# Side-chain replacements in a nanobody modelled against a RelE/ParE family toxin

The starting design is a 120-residue nanobody (VHH) set against a mostly helical face of a type II toxin-antitoxin RelE/ParE family toxin from the Terrabacteria group. All structures and binding effects described here are computed, and none is an experimental measurement.

Target: MNLKYKVTFSSEAEKNLRKIDRVTARRIFISLEELSNDPFNNPNTKKMKGKEGMIFRLRVGAYRIIYEVLNNELIIFVVRIGPRGDIYK

Starting nanobody: QVQLQESGGGLVQAGGSLRLSCAASGSGFRIIVMDWDRQAPGKQRELVATISRRGITLYADSVKGRFTISRDNAKNTVYLQMNSLKPEDTAVYYCNALVESAGGKETDYWGQGTQVTVSS

Here is the predicted structure of the unmutated complex.
């Protein structure tokens, strides 16, 4: 039995996502669904060094999704979505 | 081939509710992502709500807390429950779906729209 994580978005991430073209936004949704079923074995993820907690980056094309795994709550909290060059802001 | 048909639009007084449906017909497909968009006269089409295959949702700020998107995969139907309607919600509402068919082909389909009119 695989645990399914709930995906939630910060206010910043929602604003980011609304600015992205529809095709790309849909790819991000699809990738987040894949992540929610298996957040620790996804080849497009990388744990972010120097961050408190379980903070990761998910790669989707030219975009990066910064998220935190709240493992006790089974939540993937999406913090920020942006182009590759902006992921550290 | 897939066809999308909206229904449930109409005239309602402010504060009222409507439930829109978007039924997908055809065979050999599944809906990956479904959107509800709206377009008021003289304005650009805007995203209202989206739902992924497994239930990840996003709403426009203007409707969050009032509108709920949901889907019934057995009926290939997506719903938009619209509560606490305001005159500014008056628009033609369109469903749009990204659909996967045999061979993994992804195709974008639009419905023809349903009018929602909210009187003051």
């Amino acid at each position: 039995m695989n645990l399914k994580y709930k995906v939630t978005f910060s206010s910043e991430a929602e604003k980011n996502l609304r600015k992205i073209d529809r095709v790309t936004a849909r790819r991000i949704f699809i990738s987040l669904e894949e992540l929610s079923n298996d957040p620790f074995n996804n080849p497009n993820t990388k744990k972010m060094k120097g961050k408190e907690g379980m903070i990761f980056r998910l790669r989707v094309g030219a975009y990066r999704i910064i998220y935190e795994v709240l493992n006790n709550e089974l939540i993937i909290f999406v913090v920020r979505i942006g182009p590759r060059g902006d992921i550290y802001k | 081939q897939v066809q999308l048909q909206e229904s449930g639009g109409g005239l309602v007084q402010a504060g009222g509710s409507l439930r829109l449906s978007c039924a997908a017909s055809g065979s050999g497909f599944r809906i990956i992502v479904m959107d509800w968009d709206r377009q008021a006269p003289g304005k650009q089409r805007e995203l209202v709500a989206t739902i992924s295959r497994r239930g990840i949702t996003l709403y426009a700020d203007s409707v969050k807390g009032r509108f709920t998107i949901s889907r019934d995969n057995a009926k290939n139907t997506v719903y938009l429950q619209m509560n606490s309607l305001k005159p500014e919600d008056t628009a033609v509402y369109y469903c749009n779906a990204l659909v996967e068919s045999a061979g993994g082909k992804e195709t974008d389909y639009w419905g023809q729209g349903t009018q929602v009119t909210v009187s003051s």

Numbering is sequential along each chain, rather than by an antibody scheme. Binder CDR2 lies across target F29 and E33, reaching strand residues V7 and F9. Binder D35, D37 and D108 form salt bridges with the target's R22/R26 pair, while framework D61 and K64 pair with target R18 and E14. Each mutant is built on the current lead, initially this design.

## 1. G55T

Binder G55, in CDR2, only grazes target E33. With threonine there, predicted affinity is lower. T55 finds no steady partner, and binder S52 stops packing against E33. The loop may need a backbone shape that glycine adopts more easily than a β-branched residue.

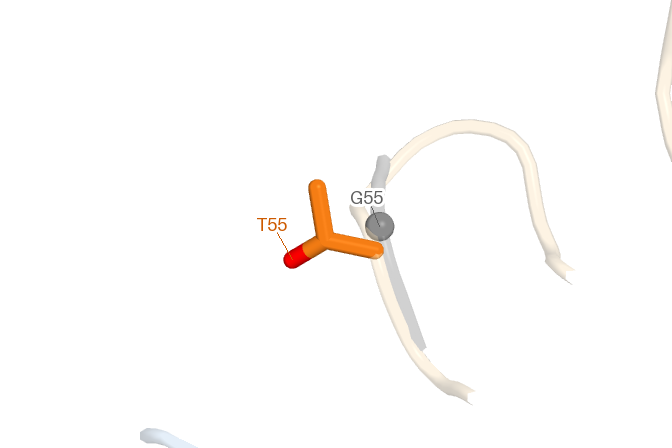
Close-up of G55T with no target residue near enough to draw; close-ups show old side chains in gray, new ones in orange and target residues in blue. Dashes in these pictures mark polar contacts in a single prediction; the text follows the consensus of the predictions, so the two can differ.

## 2. S52P/T57V/A97S/E106D

In CDR2, S52 hydrogen-bonds to target E33 and T57 brushes target F9. In CDR3, A97 skims target R26 and E106 has no steady contact. The mutant underperforms in silico and cannot be placed reliably. Losing the serine hydroxyl may contribute, but the four effects are inseparable.

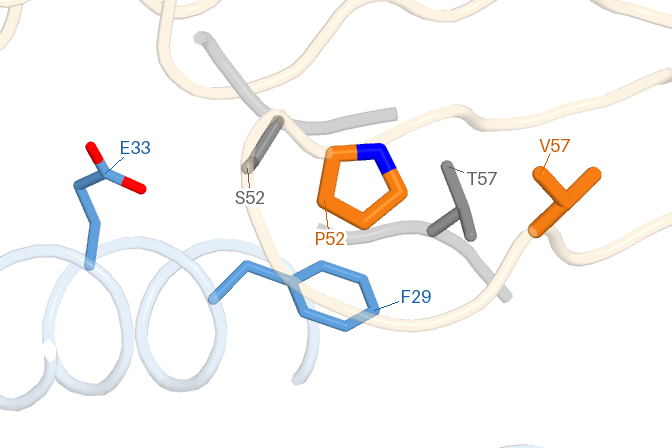
S52P and T57V with target F29 and E33.

## 3. D35E

D35 in CDR1 forms salt bridges with target R22 and R26. Predicted affinity is essentially unchanged, and the lead keeps aspartate. Glutamate preserves both bridges and adds packing against R22, suggesting that these flexible arginines accommodate either length of acid.

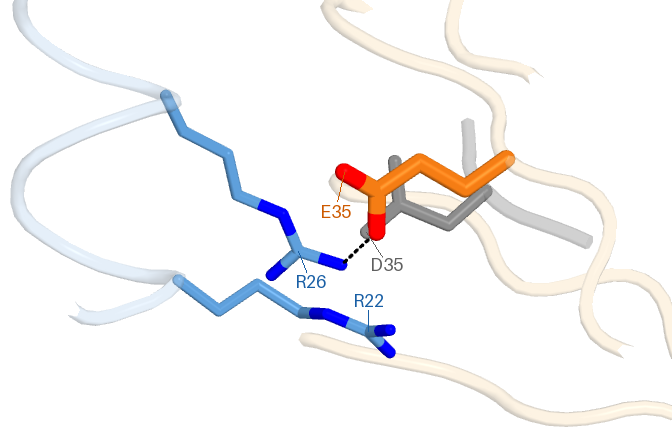
D35E with target R22 and R26.

## 4. L98Y

L98 in CDR3 rests against target R26. The tyrosine mutant is superior by the score and becomes the current lead. Y98 keeps that contact, and its ring plausibly offers the arginine a broader surface and a cation–π interaction. Elsewhere, binder D61 no longer sits close to the like-charged target E14.

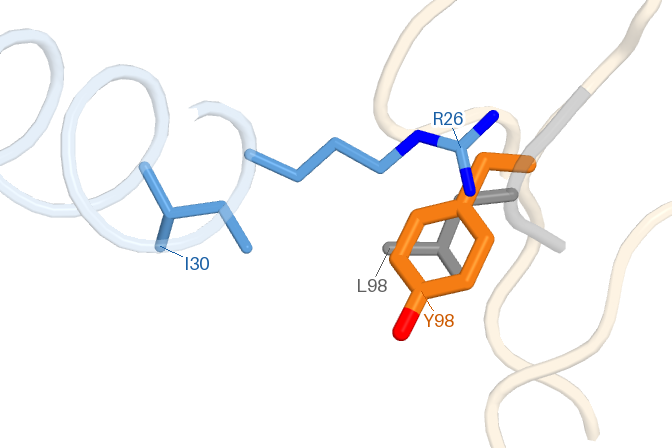
L98Y with target R26 and I30.

## 5. R53P

The backbone of CDR2 residue R53 hydrogen-bonds to target E33. Proline lowers predicted affinity and is not kept. P53 makes only glancing contact with E33. Proline has no amide hydrogen to donate, so forfeiting an existing backbone bond is a likely cost.

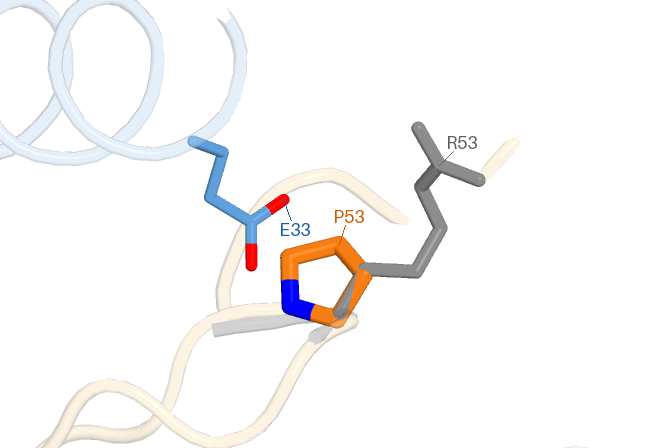
R53P with target E33.

## 6. R54S

R54 in CDR2 makes a backbone hydrogen bond to target E33, packs against E33 and N37, and hydrogen-bonds to N37. This mutant is inferior by the score. Serine retains the E33 contacts but loses N37, apparently being too short to reach it, and gains nothing in exchange.

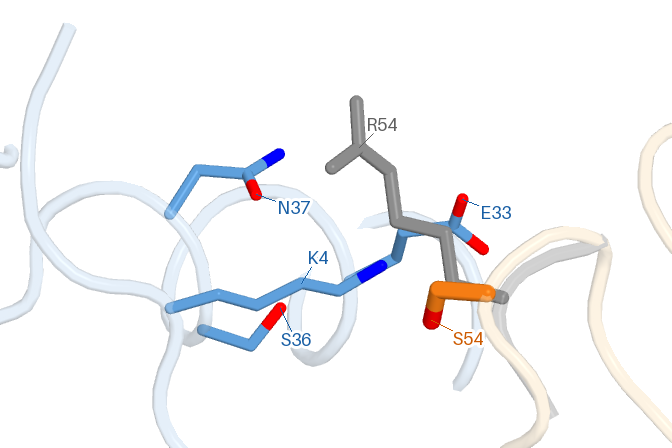
R54S with target K4, E33, S36 and N37.

## 7. S52N/R54Y/L58W/Y98Q

Binder S52 and R54 engage target E33, L58 in CDR2 lies against target E14, L17 and F29, and Y98 covers target R26. Predicted affinity is far lower, and no dependable binding pose emerges. Several established contacts are altered together, so no single replacement can be blamed.

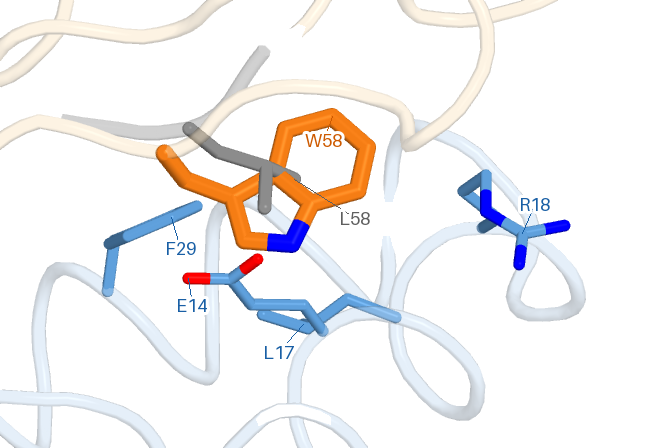
L58W with target E14, L17, R18 and F29.

## 8. I32L/S52T/L58F/G103R

I32 in CDR1 packs against target I30, S52 bonds to target E33, and L58 meets target E14, L17 and F29. G103 in CDR3 has no steady partner. The combination outperforms the current lead in silico, and all four replacements carry forward.

Binder L32 keeps I30, which binder V33 now also touches. T52 preserves its hydrogen bond and packs on target F29, F58 extends to target R18, and R103 makes no lasting contact. Binder R53 loses its backbone bond to E33, and I56 its contact with F29. Fuller nonpolar packing may explain the gain, though individual contributions are unresolved.

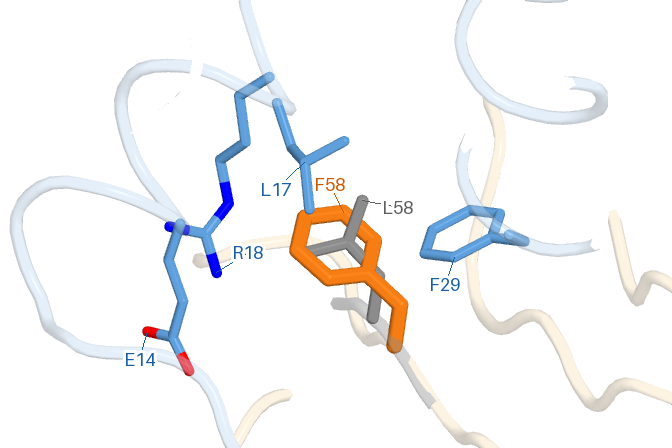
L58F with target E14, L17, R18 and F29.

## 9. F29Q/M34R/R53P/T57I

The binder's F29 and M34, both in CDR1, have no steady target contacts, while R53 and T57 just brush target E33 and F9, respectively. The mutant scores about level with the current lead and is not adopted. The new residues are equally peripheral, although opposing effects could be cancelling.

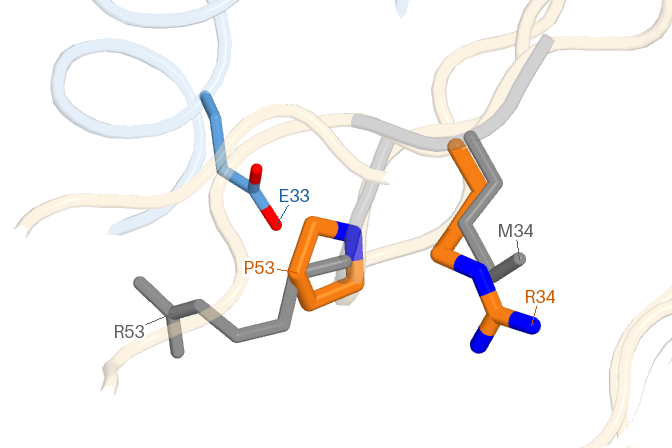
R53P and M34R with target E33.

## 10. F58I

Binder F58 spans target E14, L17, R18 and F29. With isoleucine, predicted affinity is lower. I58 keeps L17 and F29 and picks up target F9, but gives up E14 and R18. Among other shifts, binder L32 and V33 lose target I30, and binder R54 trades its backbone bond to target K4 for an unfavorable charge pairing. The broad ring probably fits this patch better than a branched chain.

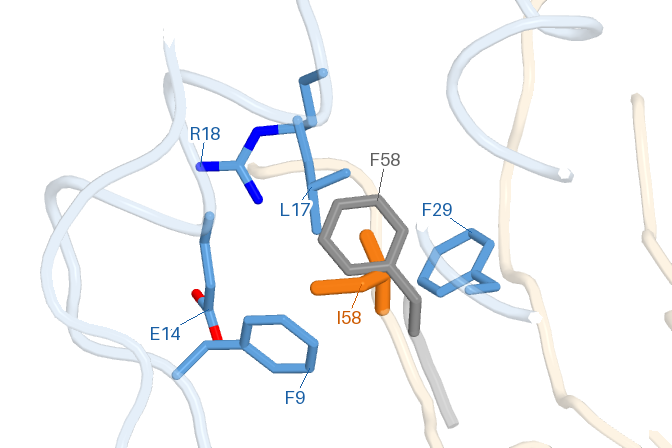
F58I with target F9, E14, L17, R18 and F29.

## 11. R54S

In the current lead, binder R54 makes backbone bonds to target K4 and E33, packs on E33 and N37, and hydrogen-bonds to N37. Serine leaves predicted affinity about the same, and arginine stays. S54 loses K4 and N37 but, unlike in mutant 6, adds a side-chain hydrogen bond to E33, which may compensate.

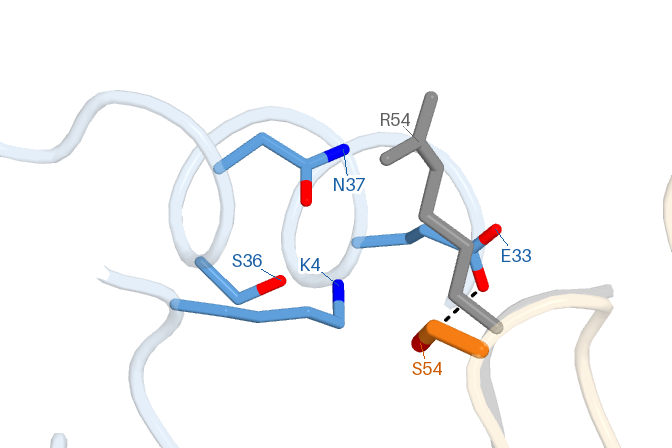
R54S with target K4, E33, S36 and N37.

## 12. T50Y/T52Y/T57F/Y98W

T50 and T52 in CDR2 pack against target F29, with T52 also bonding to target E33. T57 grazes target F9, and Y98 rests on target R26. The mutant underperforms badly in silico, and its placement is uncertain. Four larger aromatic side chains may overcrowd the interface, particularly around F29.

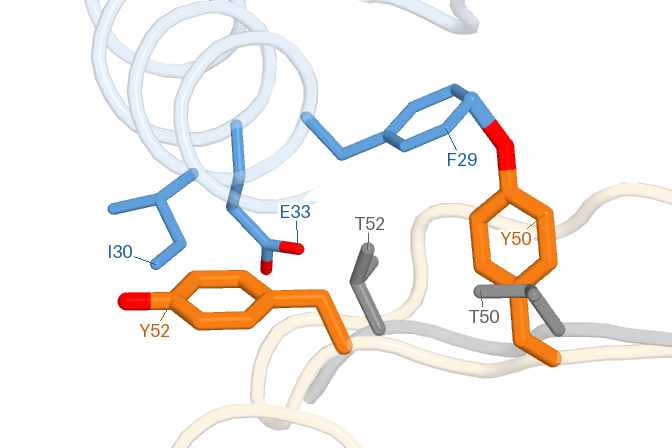
T52Y and T50Y with target F29, I30 and E33.

## 13. L32Y/R53M/R54L/Y59F

Binder L32 contacts target I30, R53 skims target E33, R54 engages target K4, E33 and N37, and the Y59 backbone bonds to target R18. By the score, this mutant is inferior. Y32 and F59 preserve their predecessors' contacts, and M53 gains a backbone bond to E33. However, L54 holds only E33, and binder V33 loses I30. These uncompensated side-chain losses may contribute.

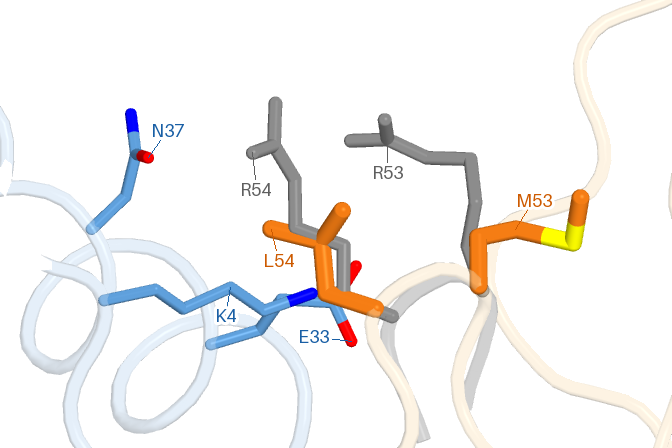
R54L and R53M with target K4, E33 and N37.

## 14. T52I

Binder T52 packs against target F29 and hydrogen-bonds to target E33. Predicted affinity is much lower with isoleucine. I52 touches both residues but cannot make the hydrogen bond, probably leaving the carboxylate against a nonpolar group. Binder R54 also loses its bond to target N37, and binder I56 its contact with target F9.

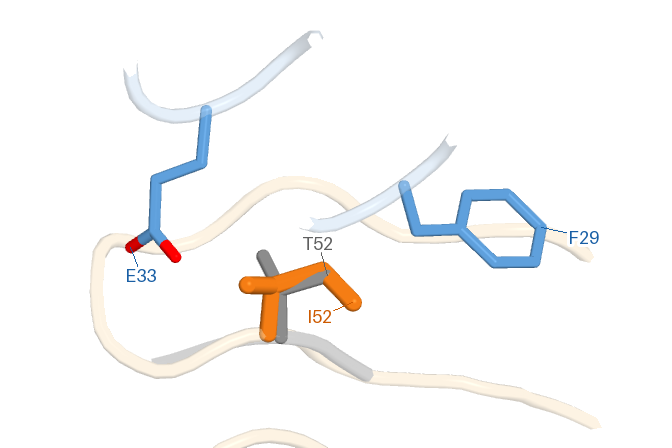
T52I with target F29 and E33.

## 15. R53P

Binder R53 now has only marginal contact with target E33. Here proline gives higher predicted affinity, and the mutant becomes the current lead. P53 is just as marginal, and the contacts do not readily explain the gain: binder R54 loses its backbone bond to target K4, and binder K64 approaches the like-charged target R18.

Proline may stiffen the loop and, unlike in mutant 5, has no backbone bond at this position to sacrifice. The accompanying replacements in mutant 9 may have masked such a benefit.

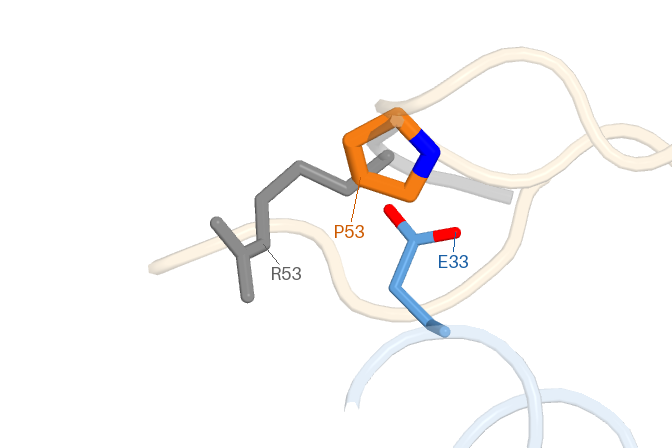
R53P with target E33.

## 16. L32F/P53T/R54M/E106F

Binder L32 packs on target I30, and P53 grazes target E33. R54 hydrogen-bonds to target E33, S36 and N37, and E106 now forms a salt bridge with target R27. The mutant is markedly inferior by the score. F32 keeps I30, T53 bonds to E33 through its backbone, and M54 packs on target K4, E33 and N37 with only backbone hydrogen bonds. F106 scarcely reaches I30. Losing the salt bridge and the polar side chain at 54 plausibly contributes.

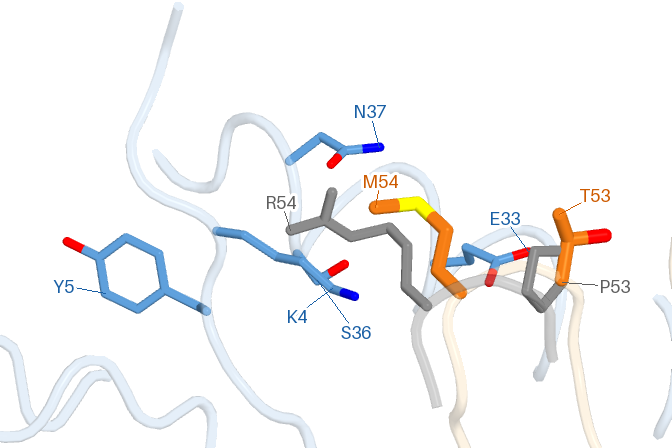
R54M and P53T with target K4, Y5, E33, S36 and N37.

## Final design

Mutant 15 is the best overall, carrying I32L/S52T/R53P/L58F/L98Y/G103R. Its predicted affinity is far higher than the starting design's, and its interface is modelled with confidence.

Final nanobody: QVQLQESGGGLVQAGGSLRLSCAASGSGFRILVMDWDRQAPGKQRELVATITPRGITFYADSVKGRFTISRDNAKNTVYLQMNSLKPEDTAVYYCNAYVESARGKETDYWGQGTQVTVSS

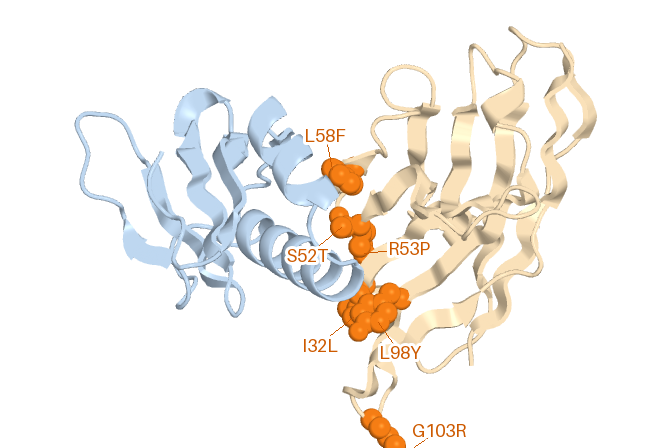
The final complex, with the target in pale blue, the binder in pale orange and side chains that differ from the start as orange spheres.

## What the predictions favor

The predictions favor a small hydroxyl-bearing residue at binder position 52, bonded to target E33. Phenylalanine at 58 suits the patch formed by target E14, L17, R18 and F29, and tyrosine at 98 suits target R26 and I30. Binder L32, V33, T50 and I56 supply further packing around target I30, F29 and the adjoining strand, although their individual contributions are untested.

Acids at binder 35, 37, 106 and 108 complement target R22, R26 and R27, with either aspartate or glutamate tolerated at 35. Arginine at 54 reaches target S36 and N37, though serine is comparable when it bonds to E33. Proline at 53 is favored only in a loop where that position's backbone bond is already absent.

The predictions argue against a nonpolar side chain at 52, isoleucine at 58, threonine in place of G55, and several bulky replacements at once around target F29.